# Shaping a minibinder for a WYL domain-containing protein

Our target was a WYL domain-containing protein from Lactobacillales.

Target sequence: MSSSALRLLDLYQTLLAGATVSKATFAQKYEVNLRTIQRDLADIRDFITTNQLDLVLKYQADTKEYHFEGSNMSFGKADILALIKILLASRAFNSTETTKMCRLLLALLPTDEEKNELTRIIKNELSNYVPLQHKKALLSPLWDFSRYIERKQTLDILYTNQQGEQFDRTIIPQAIIFSDYYFYIVSYDVKKEQARFYRLDRILSWEPATTKISLTHKDRFEDGLLRKHIQYMTPGNLIKIKFEFTGILEAALDRFPNSKVLTQKENFAVLEVETMDNGAMMWLLSQGARVKVLAPQAFKAKMHQEIAKMLANYQ

Starting minibinder: HNSNRPLSPGEKRRVAEEFTATAQRLLREFAAVDAEHRRRGSEATKREMKRILSALFLALTDNHQAQRR

The two are predicted to dock like this:
Amino acid sequence: MSSSALRLLDLYQTLLAGATVSKATFAQKYEVNLRTIQRDLADIRDFITTNQLDLVLKYQADTKEYHFEGSNMSFGKADILALIKILLASRAFNSTETTKMCRLLLALLPTDEEKNELTRIIKNELSNYVPLQHKKALLSPLWDFSRYIERKQTLDILYTNQQGEQFDRTIIPQAIIFSDYYFYIVSYDVKKEQARFYRLDRILSWEPATTKISLTHKDRFEDGLLRKHIQYMTPGNLIKIKFEFTGILEAALDRFPNSKVLTQKENFAVLEVETMDNGAMMWLLSQGARVKVLAPQAFKAKMHQEIAKMLANYQ
Amino acid sequence: HNSNRPLSPGEKRRVAEEFTATAQRLLREFAAVDAEHRRRGSEATKREMKRILSALFLALTDNHQAQRR
């Protein structure tokens, strides 16, 4: 019988059982030096990593003890419920993909009782799920475009606009952004010196392009930072907008997370935000009389023009 | 297969018995390779010992998860 194999199994089984392990205690138990136990723990860590187990070997410096934690935080009923609710509310995926993802998420629960309970809770919303009109499967394209972004791969695409017209474009995908039911592929348009947003469901086909689009460092986008500046994924220019707001301030702060509150009084605030102009205009118009744009003058003029058109409809 | 369903006490005992048999076989194999490694240390015997240890860890992991079902 090899004492090293039995020692390793005892160590691994102790950790699996949820107990803590001290190098000193195990070294004394098996009459080996601390370096031998250190190698055993390294072997266990290597095994976990190589086999992609849902375990992490953690060290607590204050106690000098090791323990396993799940690399997956244990998913509870509330965790899975929240993910399913967000997934369904997004309406982002067709019925087939949505049903599959809900089933996979439910499978993360540890017992059939919990799965059945959650299934009952979501049953009505899932059975009444309304996909978007395009009904296209998006999971495979999402992965493909994530790879194109990583590789900085220029693509020739066939795209259909909101009027249904088809046209060819050469794009360099930089980011995938989800907003208001749709996934968008973000690409910089060098000619117009602005970001272009392509709905993923409207890209009918794509092929690697032979023509390369060279981007300067300033032309590149980061999806996390881009999210802060973009509303409604409408093409436009990045501008600094100042406006008065008499609605619920929290709603404006949630809409414009990078805004600054310049003045705040009871039921009144002045906000300044750097954001894309056309998307911001859509939200500001939706607030009605609660909004007064103060600057810049060109944007104030666009607001006035649109409000005048709206008023004319009622005359 | 239904890896998420609860196991009966009989099913858990059967899994534990299979684990015990597998672990005993693998420990015998390890002891044989370890004896050869002590006589003639080589990269081949080192790799084989690591393979057997990985199989033991997998068997223990599988049994642990089955007993929690």

Nothing here was measured; every structure and every outcome is a prediction.

## The middle of helix 2

Let's begin with p.Phe57Leu, in the binder's second helix. The starting design could not be placed reliably on the target, so Phe57 had no contacts we could trust. Swapped in, leucine greatly boosted predicted binding, and this variant became the template, the best design so far and the basis for the next trial. Leu57 nestled against the target's Leu8, Tyr12 and Phe47, a hydrophobic patch that probably accommodated leucine more easily than a rigid ring.

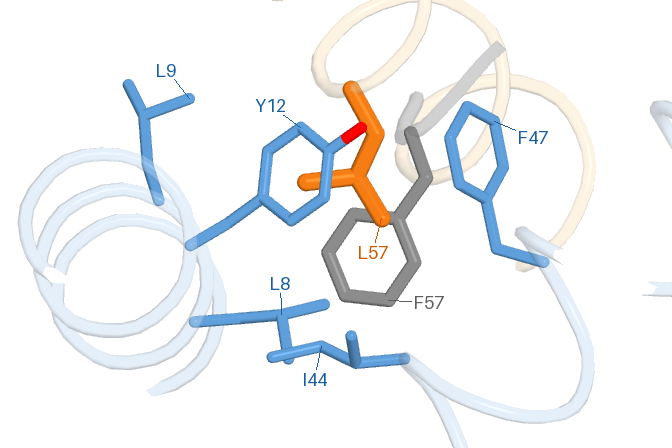
Here is p.Phe57Leu, with the old side chain gray, the new one orange, and target residues including Leu8, Tyr12 and Phe47 blue. Only one of the repeated predictions is pictured each time, with dashes for its possible hydrogen bonds; the text follows the consensus of the predictions, so the two can differ.

## Helix 1 and position 60 of helix 2

With p.Asp34Ser we moved to helix 1, where Asp34 made no lasting contact with the target. Were it adopted, the prediction said, the target would be held far more weakly. The variant had no dependable pose. Perhaps serine, a poor helix former, unsettled the helix.

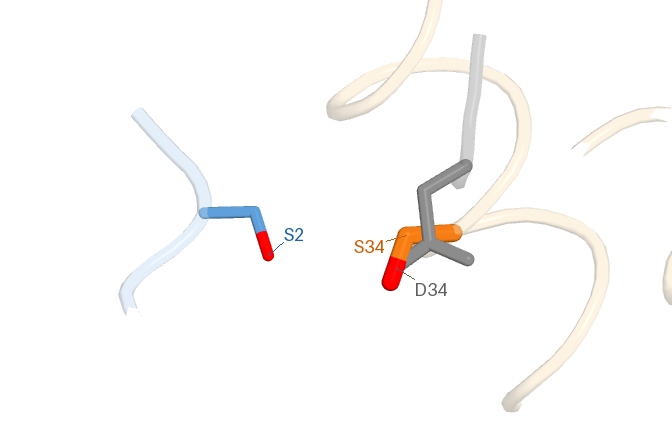
This is p.Asp34Ser, with target Ser2.

Next came p.Leu27Phe, at a helix 1 leucine resting on target Leu6. Placed in the template, it shifted predicted binding unfavorably. Yet the ring reached target Met1, Ala5, Leu6 and Leu9, so touching more residues apparently did not mean fitting better.

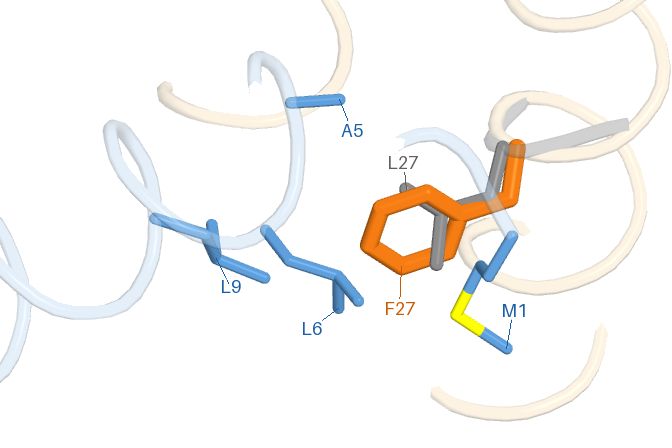
Here p.Leu27Phe appears with target Met1, Ala5, Leu6 and Leu9, the old binder overlaid on the new pose.

On helix 2, p.Leu60Phe enlarged a side chain lying against target Leu9, Tyr12, Gln13 and Leu16. The predicted binding outlook was strongly negative. Phe60 kept all those neighbors but Leu16, and binder Arg68 lost its hydrogen bond to the backbone of target Met73. The ring was probably too bulky to sit so near the target helix.

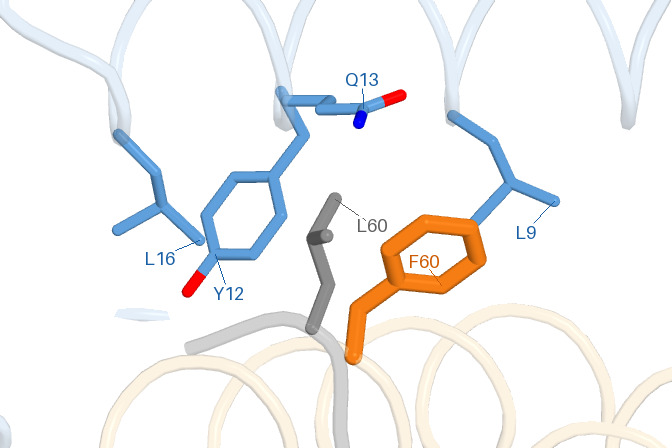
We see p.Leu60Phe among target Leu9, Tyr12, Gln13 and Leu16.

The substitution p.Arg28Phe replaced a helix 1 arginine with no regular partner on the target. What it produced was weaker predicted binding. Phe28 only grazed target Met1, the binder shifted, and the same Arg68 hydrogen bond disappeared. A hydrophobic ring with so little to cover presumably offered nothing in return.

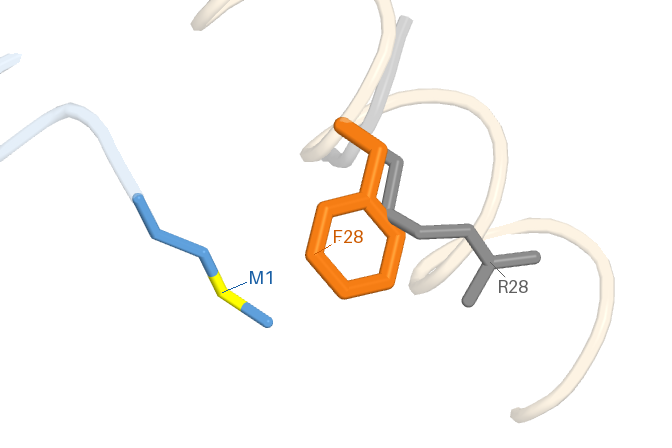
This view shows p.Arg28Phe and target Met1.

Further along helix 1, p.Phe30Thr removed a ring that leaned on target Ser2 and Ala5. In silico, affinity declined relative to the template. Thr30 kept only Ala5, and the Arg68 bond was again lost. Binder Ala31 and Asp34 picked up target Met1 and Ser2, respectively, but that seemingly could not replace the ring's broad surface.

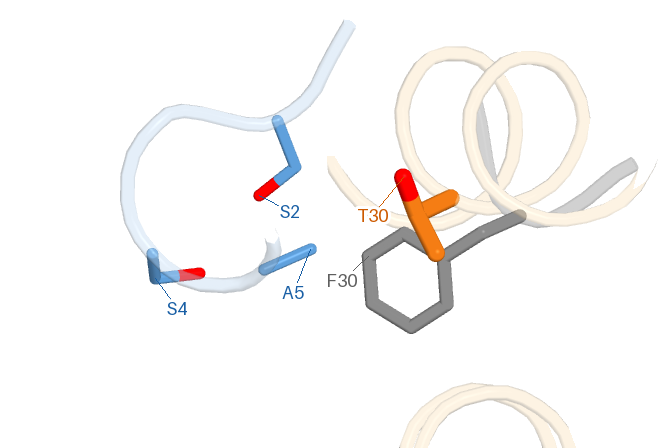
Here is p.Phe30Thr beside target Ser2, Ser4 and Ala5.

Then p.Leu60Ala cut the leucine facing target Leu9, Tyr12, Gln13 and Leu16 down to a methyl group. Swapped into the template, it greatly strengthened predicted binding and was carried forward. Ala60 touched only Tyr12, but look at what happened elsewhere: binder Leu27 and Leu56 both gained target Ala5, and binder Arg68 hydrogen-bonded to target Ser74. With alanine ahead of leucine, and leucine ahead of phenylalanine, a small residue here likely let the helices settle together.

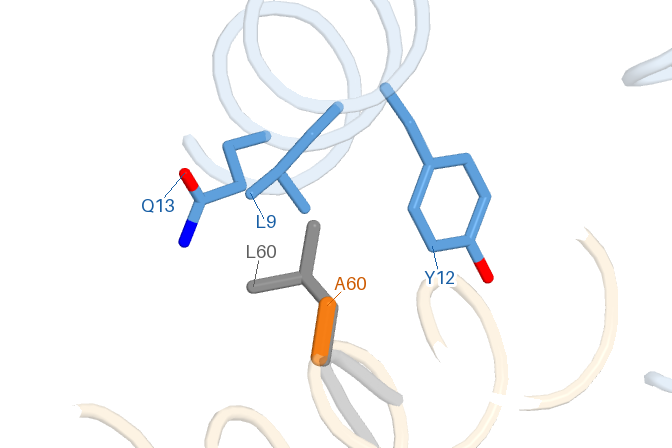
We see p.Leu60Ala with target Leu9, Tyr12 and Gln13, the old binder superimposed on the new pose.

Back on helix 1, p.Arg38Ile changed another arginine that had no persistent hold on the target. With it adopted, the target was expected to be held much more weakly. Ile38 found no partner either, while distant binder Arg68 let go of target Ser74. The local contacts did not explain this.

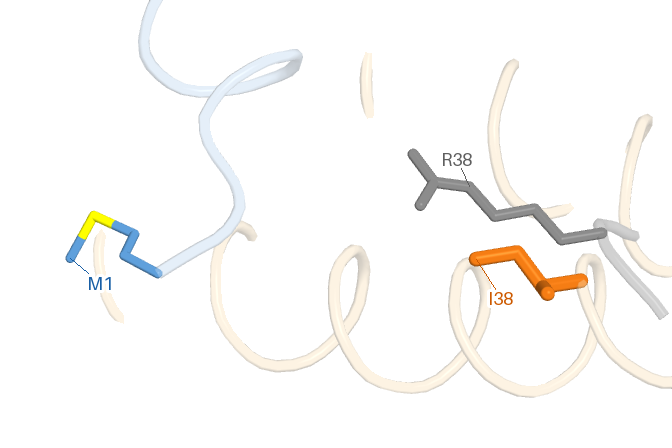
This is p.Arg38Ile, with target Met1.

## Along helix 2

The substitution p.Leu57Ile put an isomer in place of the leucine touching target Leu8, Tyr12 and Phe47. In the template, it shifted modelled binding sharply for the worse, and no reliable pose remained. Isoleucine is similarly hydrophobic but branches nearer the backbone, which suggested that shape mattered here.

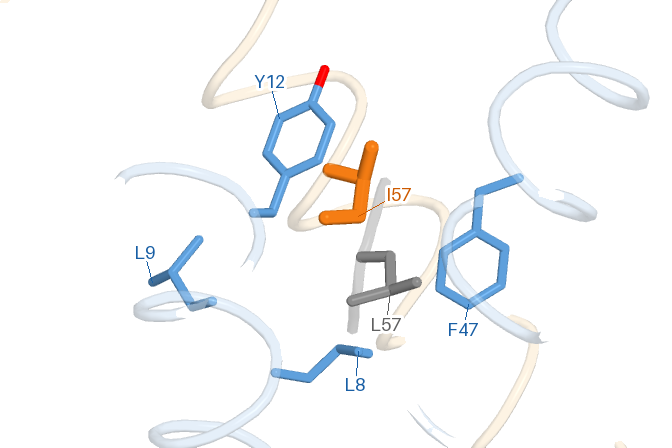
Here is p.Leu57Ile among target Leu8, Leu9, Tyr12 and Phe47.

One turn away, p.Leu53Lys introduced a charge where the binder's Leu53 met target Ala5 and Leu8. The computed binding outlook was positive, and lysine joined the template. Lys53 kept both neighbors and also touched and hydrogen-bonded to target Ser4, although binder Leu56 lost target Leu9 and binder Arg68 lost its bond to target Ser74. Lysine's long carbon stem probably stood in for leucine while its amino group served the polar edge.

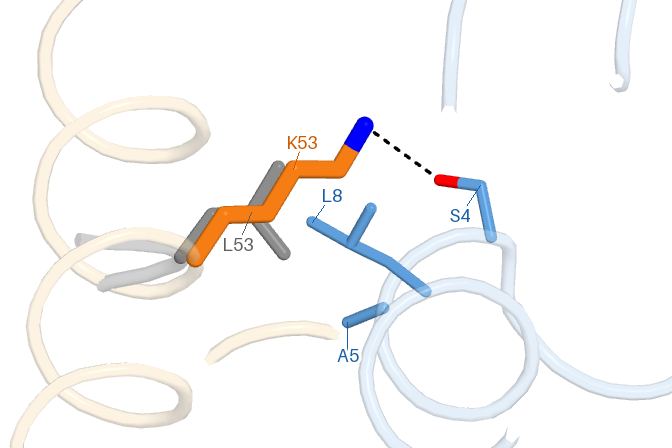
This view shows p.Leu53Lys with target Ser4, Ala5 and Leu8.

Near the binder's C-terminus, p.Arg68His replaced an arginine that by now had no consistent target contact. What it produced was essentially unaltered predicted binding, so the template stood. His68 merely brushed target Pro110 and Thr111, presumably too lightly to matter.

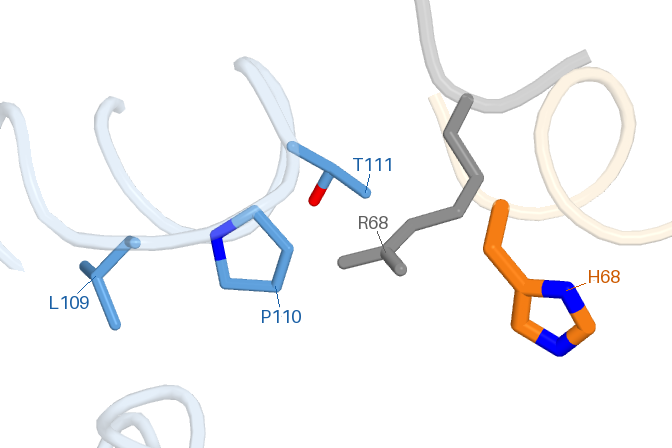
We see p.Arg68His near target Leu109, Pro110 and Thr111.

## Across the two-helix face

In helix 1, p.Ala23Val enlarged an alanine that just reached target Leu9. In silico, affinity was on par with the template, and alanine stayed. Val23 sat more fully against Leu9, but binder Phe19 lost target Gln13, so gain and loss may have cancelled.

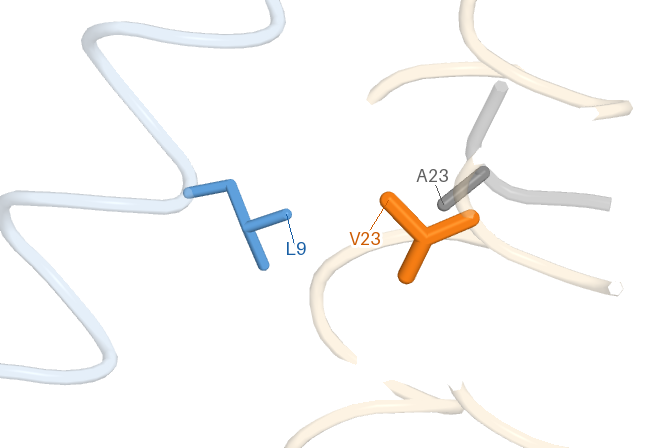
This is p.Ala23Val beside target Leu9.

In helix 2, p.Thr61Trp replaced a threonine that hydrogen-bonded to target Tyr12 and touched the target's own Leu53. Swapped in, it did not appreciably alter predicted binding and was not kept. Trp61 spread over target Leu16, Leu53 and Leu55, and that hydrophobic contact perhaps made up for the missing hydrogen bond.

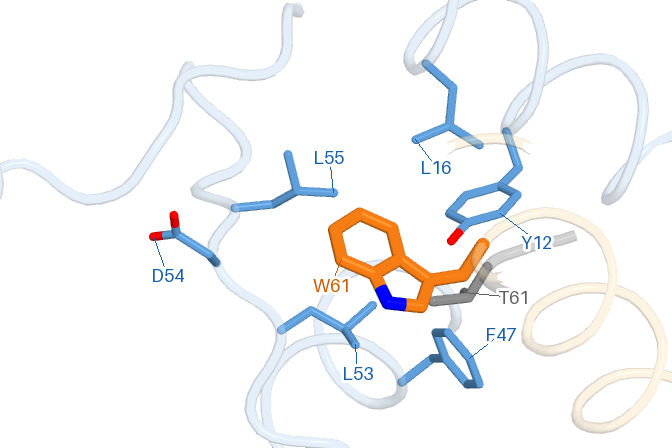
Here is p.Thr61Trp with target residues including Tyr12, Leu16, Leu53 and Leu55.

With p.Leu57Gln, an amide replaced the leucine set against target Leu8, Tyr12 and Phe47. Had it been adopted, the predicted hold on the target would have been far weaker. The binder could no longer be placed with confidence, probably because burying a polar group in that greasy patch was costly.

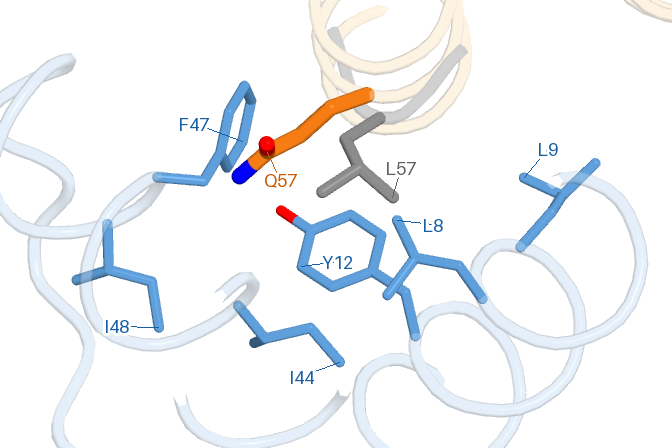
Here the p.Leu57Gln variant is laid onto the earlier pose, near target Leu8, Tyr12 and Phe47.

The trial of p.Phe30Leu revisited the helix 1 ring, which now touched only target Ala5. Placed in the template, leucine shifted predicted binding very unfavorably. Leu30 still met Ala5, but binder Lys53 lost target Ser4 and Ala5, hydrogen bond included. Since threonine had also fallen short, the ring may have helped seat this end of the interface.

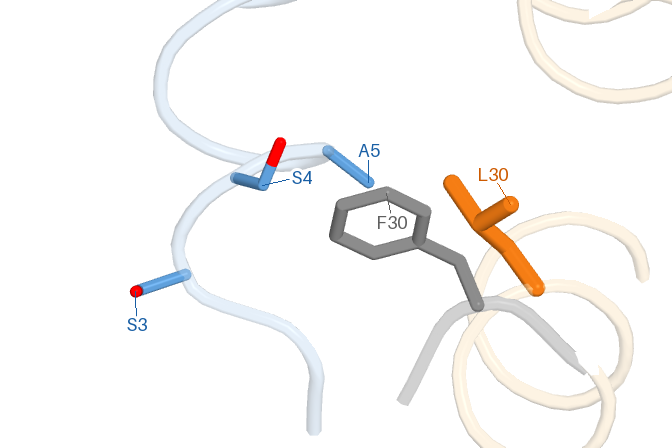
We see p.Phe30Leu with target Ser3, Ser4 and Ala5.

On helix 2, p.Leu58Gln replaced a leucine lying on target Phe47. The predicted binding outlook was about neutral, and leucine remained. Gln58 still touched Phe47, so this position likely sat at the rim, where an amide could stay in water.

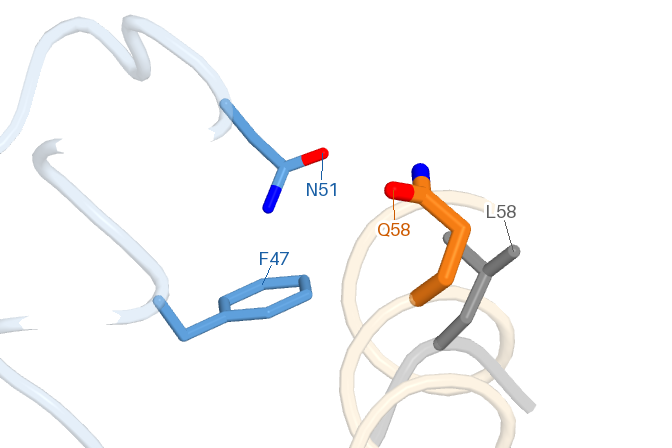
This view shows p.Leu58Gln with target Phe47 and Asn51.

Next door, p.Leu57Val shortened the side chain contacting target Leu8, Tyr12 and Phe47. In silico, affinity fell below the template's. Val57 kept Tyr12 and Phe47 but missed Leu8, and binder Thr61 lost target Leu53. Binder Ser54 and Leu56 gained target Phe47 and Leu9, respectively, yet valine seemed too short to fill the site.

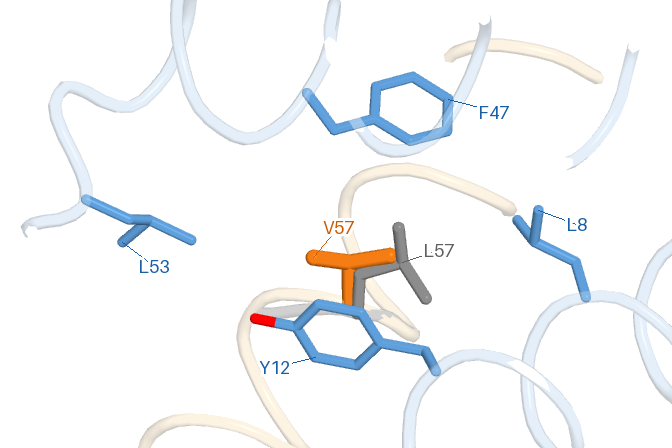
Here is p.Leu57Val with target Leu8, Tyr12, Phe47 and Leu53, the old binder overlaid on the new pose.

## The whole interface

The best design carried p.Phe57Leu/p.Leu60Ala/p.Leu53Lys. It ranked far above the start and had a confidently predicted interface.

Its sequence: HNSNRPLSPGEKRRVAEEFTATAQRLLREFAAVDAEHRRRGSEATKREMKRIKSALLLAATDNHQAQRR

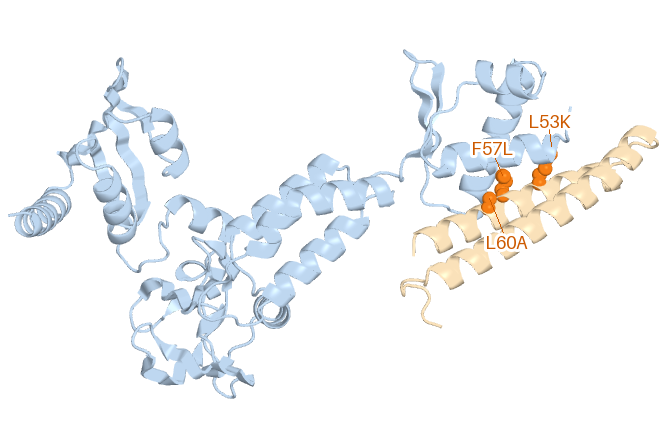
This is the whole final complex, target pale blue and binder pale orange, with side chains that differ from the start as orange spheres.

So what did this target want from a binder? Above all, the predictions favored leucine at binder position 57, against target Leu8, Tyr12 and Phe47, and a small alanine at 60, facing target Tyr12. They also favored lysine at 53, combining packing with a hydrogen bond to target Ser4. On helix 1, they preferred Leu27 against target Ala5 and Leu6, and aromatic Phe30 on Ala5. Binder Phe19, Leu56 and His64 touched target Gln13, Ala5 and Leu16, respectively, but were never varied, while positions 23, 58, 61 and 68 each tolerated the one alternative tried.

The predictions argued against aromatic, beta-branched or polar residues at 57, phenylalanine at 27, 28 or 60, and smaller side chains at 30. They also favored keeping binder Asp34 and Arg38, whose replacements were costly even though neither steadily touched the target.